The target is a pyridoxamine 5'-phosphate oxidase N-terminal domain-containing protein from Bacillota.

Target sequence: MKEIIDFLNTNKFGSLATCDGNKPDTRPFEVAYISDEGFLFYVSSDTELSKQLKANPNICFCATDEKYDYVKLVGAISFSNKQEDKDKVLANSNFAKKVYSSCGTDKMEIFYLPHGECMLHHHMGDNIVKEGF

Starting binder, a nanobody numbered sequentially along its chain: QVQLVESGGGVVQPGRSLRLSCAASGFIFNTLMMGWYRQAPGKQRELVASIVLFLGGINYADSVKGRFTISRDNSKNTMYLQMNSLKPEDTAVYYCATDILIPSKVKTYWGQGTQVTVSS

Modelled complex:
């Protein structure tokens, strides 16, 4: 788990896969903060992504580094209503600060992955670290 | 390699309008955000309007909501800022910027800036 957390703290942007009904959908996305509660993400409430996540909470997040190692996170998300979680994301994500500093956080929604499966794949070594959480 | 060129700044009276343009050249893949920033004398540079792809939509600073409109024309690789009902406090150098995702990291490219002065 430490190795996966260390990877994501260095490589915070990847792709987030979601469901659009029975169709897959994906886009570039950030893991903004990692805590005891899980992996924290953010989205604006007036987006198609926010609608997709509320209709189906199942995700896959994949981040790749310059060595072609990658991490996957798989599970179901929960939305947070806590101001504390908005504050954590703003304190730990330069991109979130940039997006919300001048327009405020009224549209900012936090979601997190509390449980699921994670893995780290080392491209050159065939070493796979695979864990439940 | 990404180059951004602003135009459309000038001197106008309060209540008037200006339209800024930002022409982009170079590659346009993996864009996360395009935005207009401004920096008034003695102030920090601030984001006033943005188009945040995927997660964020179109956003405005509270000080410009209802007066400024950001838009883009993908066929021309050009972003616009329509500035209506201009006030003296809108006087600043305006910069366009693009945030590009480069494997797991964000890099920001900036234009040279265009001066907007609102005075009677």
């Amino acid at each position: 788990m430490k190795e996966i957390i260390d990877f994501l703290n260095t490589n915070k942007f990847g792709s987030l896969a979601t469901c659009d009904g029975n169709k897959p959908d994906t886009r570039p996305f950030e893991v903004a903060y990692i805590s005891d509660e899980g992996f924290l993400f953010y989205v604006s409430s007036d987006t198609e992504l926010s609608k997709q996540l509320k209709a189906n909470p199942n995700i896959c997040f994949c981040a790749t580094d310059e060595k072609y190692d990658y991490v996957k996170l798989v599970g179901a998300i929960s939305f947070s209503n806590k101001q504390e979680d908005k504050d954590k994301v703003l304190a730990n994500s330069n991109f979130a600060k940039k997006v919300y500093s001048s327009c405020g956080t009224d549209k900012m929604e936090i979601f997190y992955l509390p449980h699921g499966e994670c893995m780290l794949h080392h491209h050159m070594g065939d070493n796979i670290v695979k864990e439940g959480f | 390699q990404v180059q951004l060129v602003e135009s459309g700044g000038g001197v106008v009276q309060p209540g008037r309008s200006l339209r800024l343009s930002c022409a982009a050249s170079g590659f346009i893949f993996n864009t996360l955000m395009m935005g207009w920033y401004r920096q008034a004398p003695g102030k920090q540079r601030e984001l006033v309007a943005s188009i945040v792809l995927f997660l964020g939509g179109i956003n405005y600073a509270d000080s410009v909501k209802g007066r400024f409109t950001i838009s883009r024309d993908n066929s021309k690789n050009t972003m616009y800022l329509q500035m209506n009902s201009l006030k003296p406090e809108d006087t600043a150098v305006y910069y366009c910027a693009t945030d590009i995702l480069i494997p797991s990291k964000v890099k920001t490219y900036w234009g040279q800036g265009t001066q907007v002065t609102v005075s009677s």

All structures and outcomes described here are computed predictions, and none has been measured in an experiment.

The first variant swaps Val52 to Met in the binder's CDR2 loop. In the modelled complex, it binds less favorably than the starting sequence, which remains the working design. Both side chains rest against the target's Phe95 and Val99. Nearby binder residues gain some packing, but hydrogen bonds are lost from the binder's Leu47 backbone to target Ser102 and from its Thr108 to target Lys98. Those losses may outweigh the added packing.

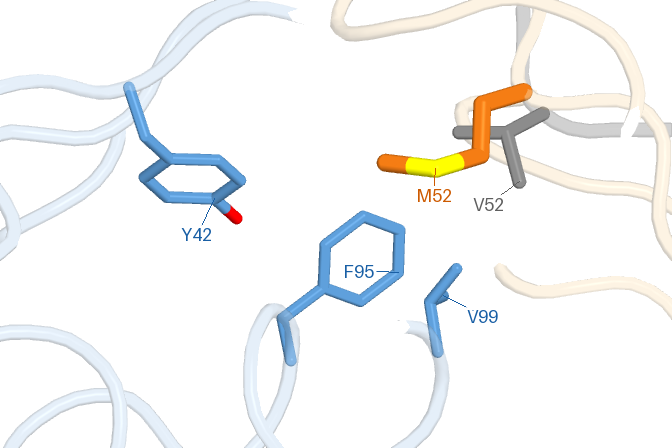
Val52 to Met, with the old side chain in gray, the new one in orange and target Tyr42, Phe95 and Val99 in blue. The close-ups each come from a single predicted structure, whose polar contacts are dashed; the text goes by what most predictions agree on, which may be fewer bonds.

In the variant combining Leu55 to Glu in CDR2 with Leu101 to Ile, Ser104 to Tyr and Thr108 to Glu in CDR3, predicted binding is weaker than in the working design. Position 55 gives up packing on target Phe29 and Tyr42 and a backbone hydrogen bond with Ser44, and only grazes Thr47. Tyr104 lies along target Thr64, Asp65 and Glu66 but lacks the serine's hydrogen bonds to the target backbone. Ile101 still meets target Phe13, and Glu108 forms a salt bridge with target Lys98. The losses at 55 and 104 are plausible causes, though no swap is isolated.

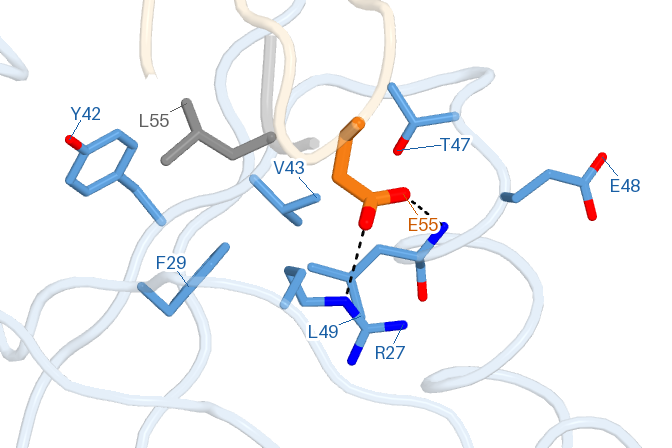
Leu55 to Glu, with target residues including Phe29, Tyr42 and Thr47.

For Pro103 to Phe in CDR3, the predicted effect on binding is favorable. Proline has no lasting contact with the target, whereas the phenyl ring lies against target Asp65, Glu66 and Tyr68. The binder's neighboring Ser104 also gains a hydrogen bond between its backbone and that of target Phe13. The benefit may come from the added surface, from releasing proline's constraint on the loop, or from both. Phe103 enters the working design.

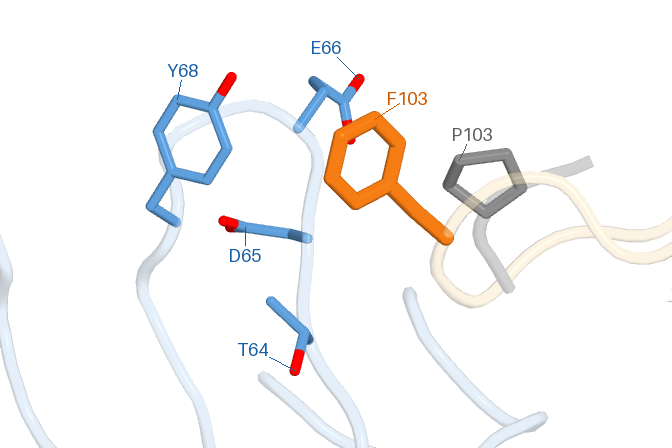
Pro103 to Phe, beside target Thr64, Asp65, Glu66 and Tyr68.

Here Phe103 to His is examined, and computed binding is essentially unaffected. The smaller, more polar ring keeps the contact with target Glu66 but not those with Asp65 and Tyr68. This suggests that the full reach of phenylalanine is not essential. The working design keeps Phe103.

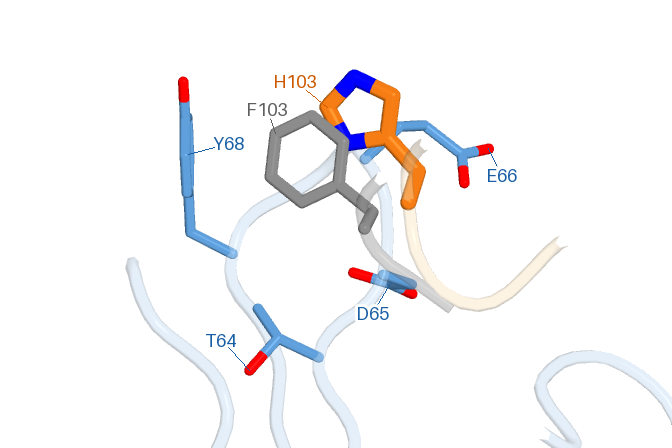
Phe103 to His, beside target Thr64, Asp65, Glu66 and Tyr68.

Leu101 to Trp, also in CDR3, is predicted to be about neutral for binding. Leucine touches target Phe13, and the indole extends that contact to Gly14 and Pro28. There appears to be room for a large side chain, but covering more of the target brings no clear reward, and Leu101 stays.

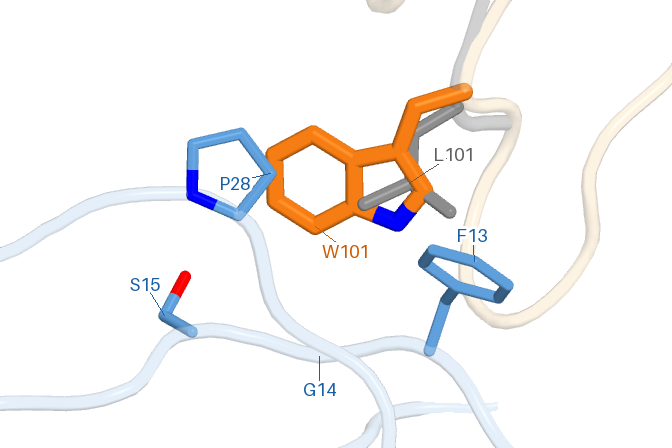
Leu101 to Trp, with target Phe13, Gly14, Ser15 and Pro28.

In the modelled complex, the Gly57 to Leu variant binds far more favorably than the working design. This CDR2 glycine has no stable target contact, and leucine only brushes target Ser44 and Thr47, which hardly explains so large a gain. Elsewhere, binder Phe54 gains packing on target Val99, binder Asn59 bonds to that residue's backbone, and binder Leu101 reaches target Gly14, while the hydrogen bond from binder Leu47 to target Ser102 is lost. Replacing a flexible glycine may settle the loop in a shape that serves its neighbors. Leu57 is carried forward.

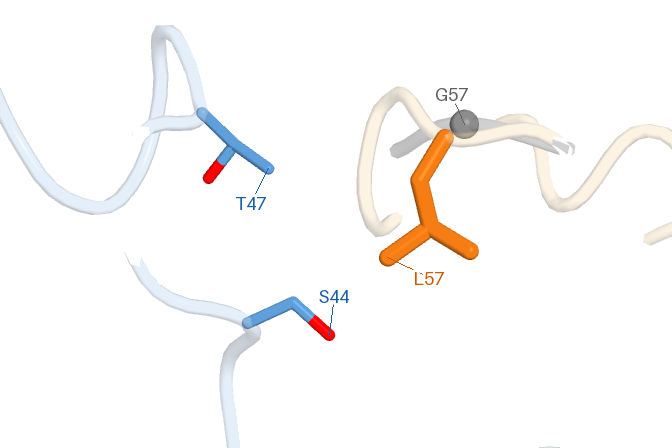
Gly57 to Leu, near target Ser44 and Thr47.

In the Leu32 to Trp variant, the predicted association with the target is far weaker than in the working design. Leu32, in CDR1, sits against a hydrophobic cluster formed by target Phe13, Pro28 and Phe95. The tryptophan cannot be placed with confidence, so its contacts are unknown. A reasonable inference is that the indole is too bulky for the space leucine fills.

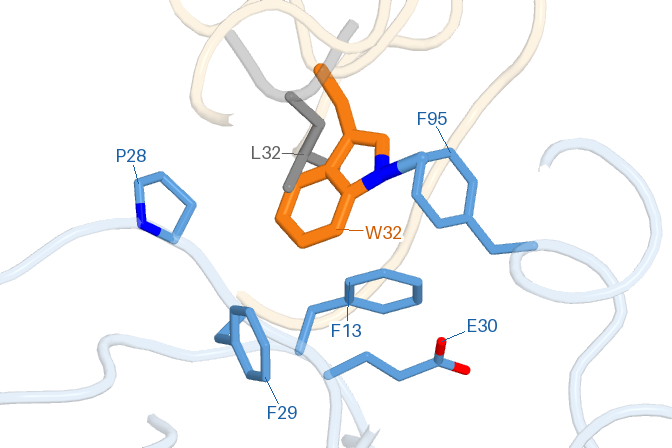
Leu32 to Trp, with target Phe13, Pro28, Phe29, Glu30 and Phe95.

For Leu32 to Phe, the computed effect on binding is strongly unfavorable. The ring still touches target Phe13 and Phe95 but loses Pro28. In CDR2, Phe54 also parts from target Tyr42 and Val99, and Leu55 from target Phe29. Hydrophobic character alone seems insufficient: a flat, rigid ring in place of the branched leucine may disturb the packing around it.

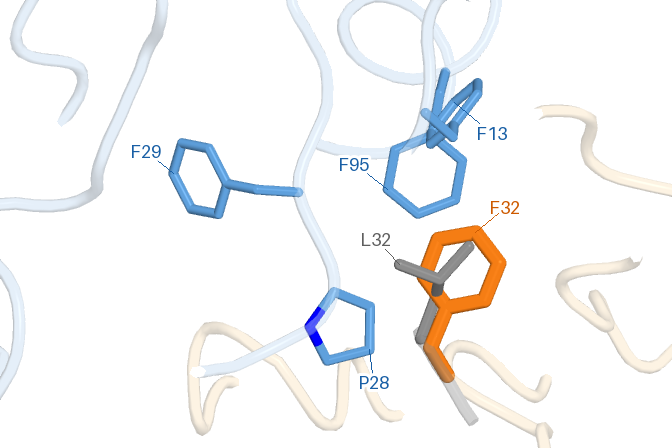
Leu32 to Phe, with target Phe13, Pro28, Phe29 and Phe95.

Here Leu32 to Tyr, Leu55 to Asp, Asn59 to Gly and Phe103 to Leu are examined together. Predicted binding is greatly diminished. Tyr32 keeps leucine's partners and adds packing on target Phe29 and a hydrogen bond to Tyr42. Asp55 trades hydrophobic contact with target Phe29, Tyr42 and Val43 for hydrogen bonds to Ser44 and contact with Thr47. Gly59 loses asparagine's hold on target Val99 and Cys103, and Leu103 no longer reaches target Asp65 or Tyr68. The binder's Met33 and Phe54 also leave target Phe95. The new polar bonds apparently do not repay the lost packing. The result agrees with the other aromatic swaps at 32 but cannot be assigned to that position alone.

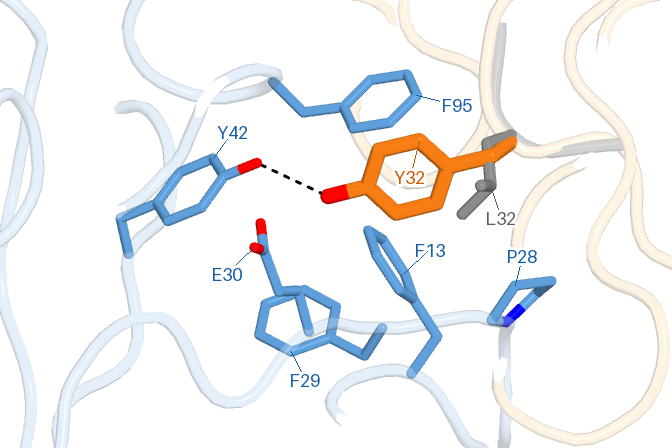
Leu32 to Tyr, with target residues including Phe13, Pro28, Phe29, Tyr42 and Phe95.

Relative to the working design, Ser104 to Ile is expected to be highly detrimental to binding. This CDR3 serine makes a hydrogen bond to target Asn11 and pairs its backbone with those of target Phe13 and Thr64. Isoleucine retains only the packing on Asn11, and the binder's Met33, Leu55 and Leu101 lose some contact as well. It has no hydroxyl to offer, and its branched bulk probably keeps the two backbones from approaching closely.

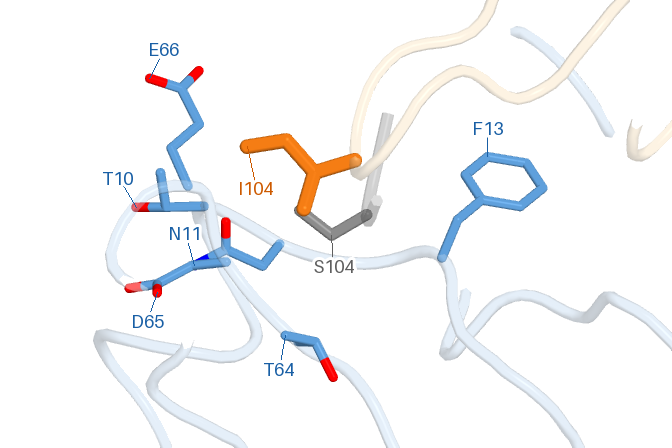
Ser104 to Ile, with target residues including Asn11, Phe13 and Thr64.

Modelled with the target, the Leu101 to Arg variant binds about as favorably as the working design. Arginine preserves the packing on target Phe13, Gly14 and Pro28 and adds hydrogen bonds to the Gly14 backbone and to Ser15. The cost of drawing a charged group away from water may cancel their value. As with tryptophan, extra contacts here bring no clear gain, and leucine is retained.

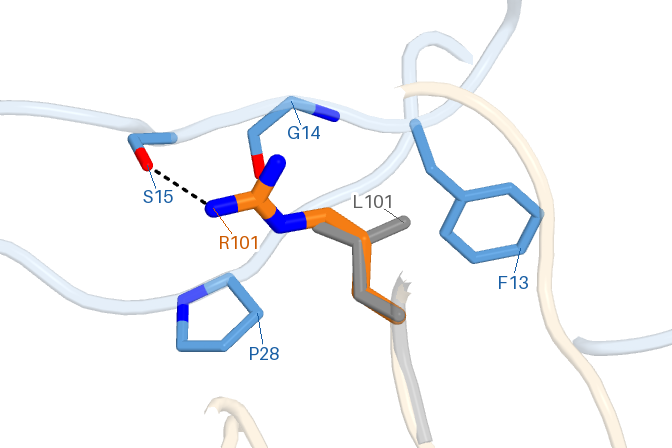
Leu101 to Arg, with target Phe13, Gly14, Ser15 and Pro28.

In the Val52 to Tyr variant, predicted binding is about as strong as in the working design. Valine at this stage touches only target Val99, while tyrosine spans Phe95, Lys98 and Val99 on the same helix. The binder's Phe54 and Leu55 gain contacts, but its Met33 loses target Phe95 and Lys98, and Phe54 loses target Phe29. Packing seems to be redistributed with little net change, and Val52 stays. Since tyrosine is tolerated, size alone is unlikely to explain the earlier result with methionine.

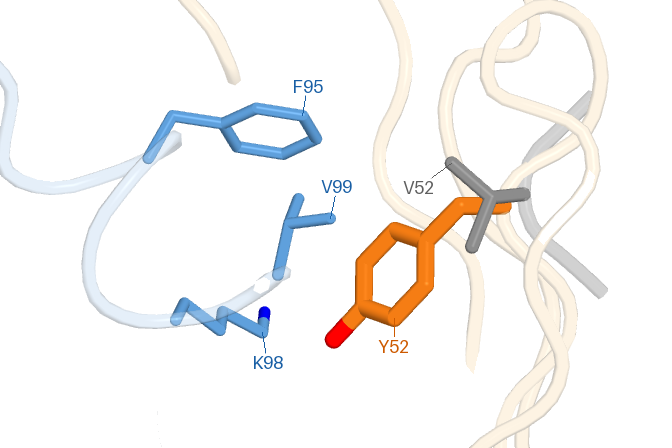
Val52 to Tyr, against target Phe95, Lys98 and Val99.

For Met33 to Phe in CDR1, the computed effect on binding is negligible. Either side chain rests on target Phe95 and Lys98. The binder's Val52 gains contact with target Phe95, and its Leu55 and Leu57 with target Tyr100, while other contacts with target Val99, Phe29 and Pro28 lapse. These shifts appear to balance, and the working design keeps Met33.

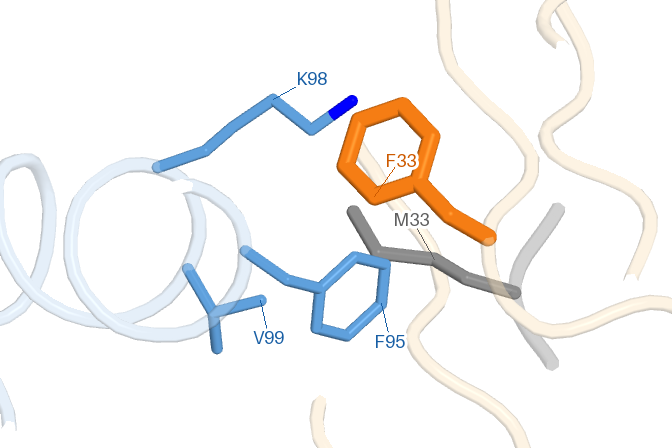
Met33 to Phe, against target Phe95, Lys98 and Val99.

Here Gly56 to Glu is examined in CDR2, and predicted binding is enhanced. Glycine only skims target Thr47, whereas glutamate lies against it and makes a hydrogen bond to the backbone of target Glu48. The binder's Leu55 gains a backbone hydrogen bond to target Ser44, although some packing on target Val99, Phe29 and Gly14 is lost. The new polar bonds may secure this part of the loop. Glu56 joins the working design.

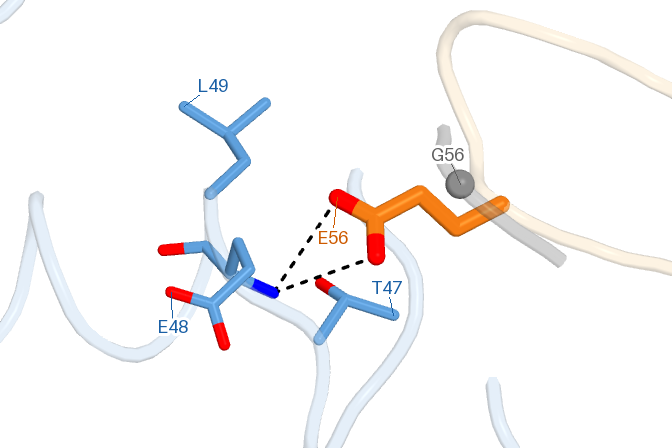
Gly56 to Glu, beside target Thr47, Glu48 and Leu49.

Thr31 to Val in CDR1 is expected to be roughly neutral for binding. The swap replaces a hydroxyl with a methyl group at nearly the same size, and neither residue keeps up any contact with the target, which is consistent with the lack of effect. The working design is unchanged.

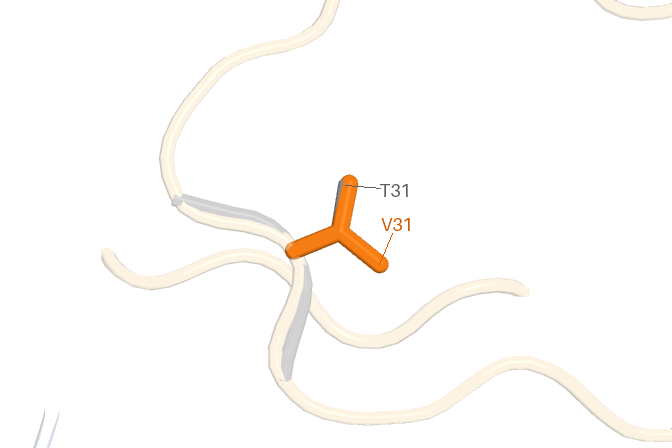
Thr31 to Val, with no target residue close enough to be drawn.

In the modelled complex, the variant combining Ile28 to Leu, Thr31 to Val, Met34 to Val and Glu56 to Asp binds more favorably than the working design. The three CDR1 positions make no sustained target contact before or after. The shorter Asp56 loses the hydrogen bond to target Glu48 and only grazes Thr47, while binder Leu57 gains packing on target Tyr100. These contacts do not readily explain the gain. An indirect effect on loop shape is possible, but no single swap can be credited, and all four are carried forward.

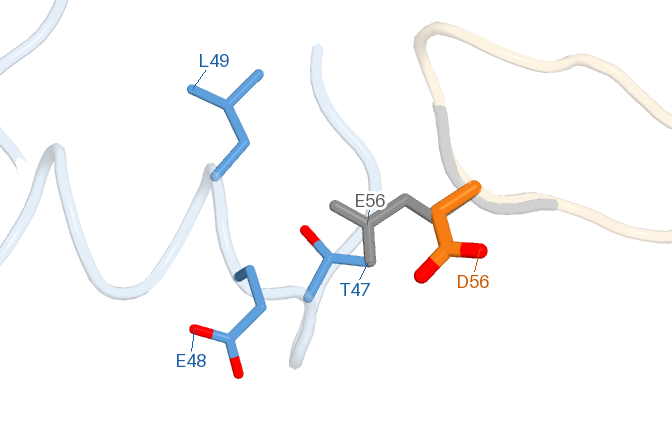
Glu56 to Asp, beside target Thr47, Glu48 and Leu49.

This variant is the best design overall and is predicted to bind far better than the start. It differs from the starting binder by Ile28 to Leu, Thr31 to Val, Met34 to Val, Gly56 to Asp, Gly57 to Leu and Pro103 to Phe, and its interface is modelled with confidence.

Final binder sequence: QVQLVESGGGVVQPGRSLRLSCAASGFLFNVLMVGWYRQAPGKQRELVASIVLFLDLINYADSVKGRFTISRDNSKNTMYLQMNSLKPEDTAVYYCATDILIFSKVKTYWGQGTQVTVSS

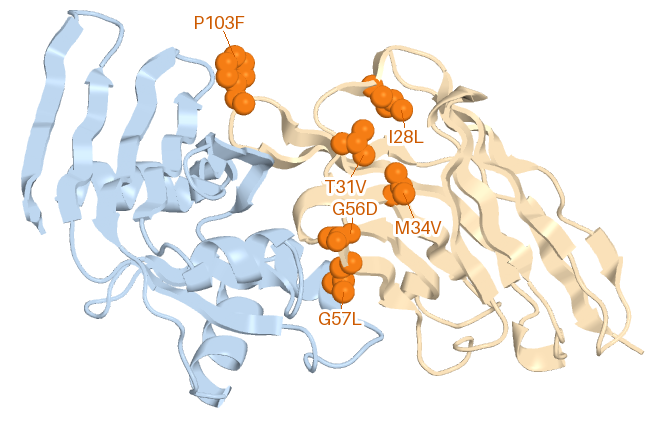
The whole final complex, with the target in pale blue, the binder in pale orange and the side chains that differ from the start as orange spheres.

Against this target, the predictions favor a hydrophobic center bordered by well-placed polar contacts. At the center, binder Leu32 fits against target Phe13, Pro28 and Phe95, binder Phe54 covers the same cluster and target Phe29, and binder Leu55 meets target Tyr42 and Val43. At the border, a small serine at 104 bonds to target Asn11 and the Phe13 backbone. Binder Asn59 bonds to the backbone of target Val99, and binder Asp99 and Thr108 engage target Lys98, although none of these three is tested alone.

The clearest predicted gains come from positions that begin with little or no contact: leucine in place of glycine at 57, a ring at 103, where histidine does about as well as phenylalanine, and glutamate at 56, where aspartate is supported only in combination. Positions 33 and 101 accept larger residues without benefit, and 52 accepts tyrosine but fares worse with methionine. The predictions argue most firmly against aromatic rings at 32 and isoleucine at 104, and more tentatively against acidic residues at 55. Throughout, added contacts alone are a poor guide to predicted binding, and each needs weighing against what the rest of the interface gives up.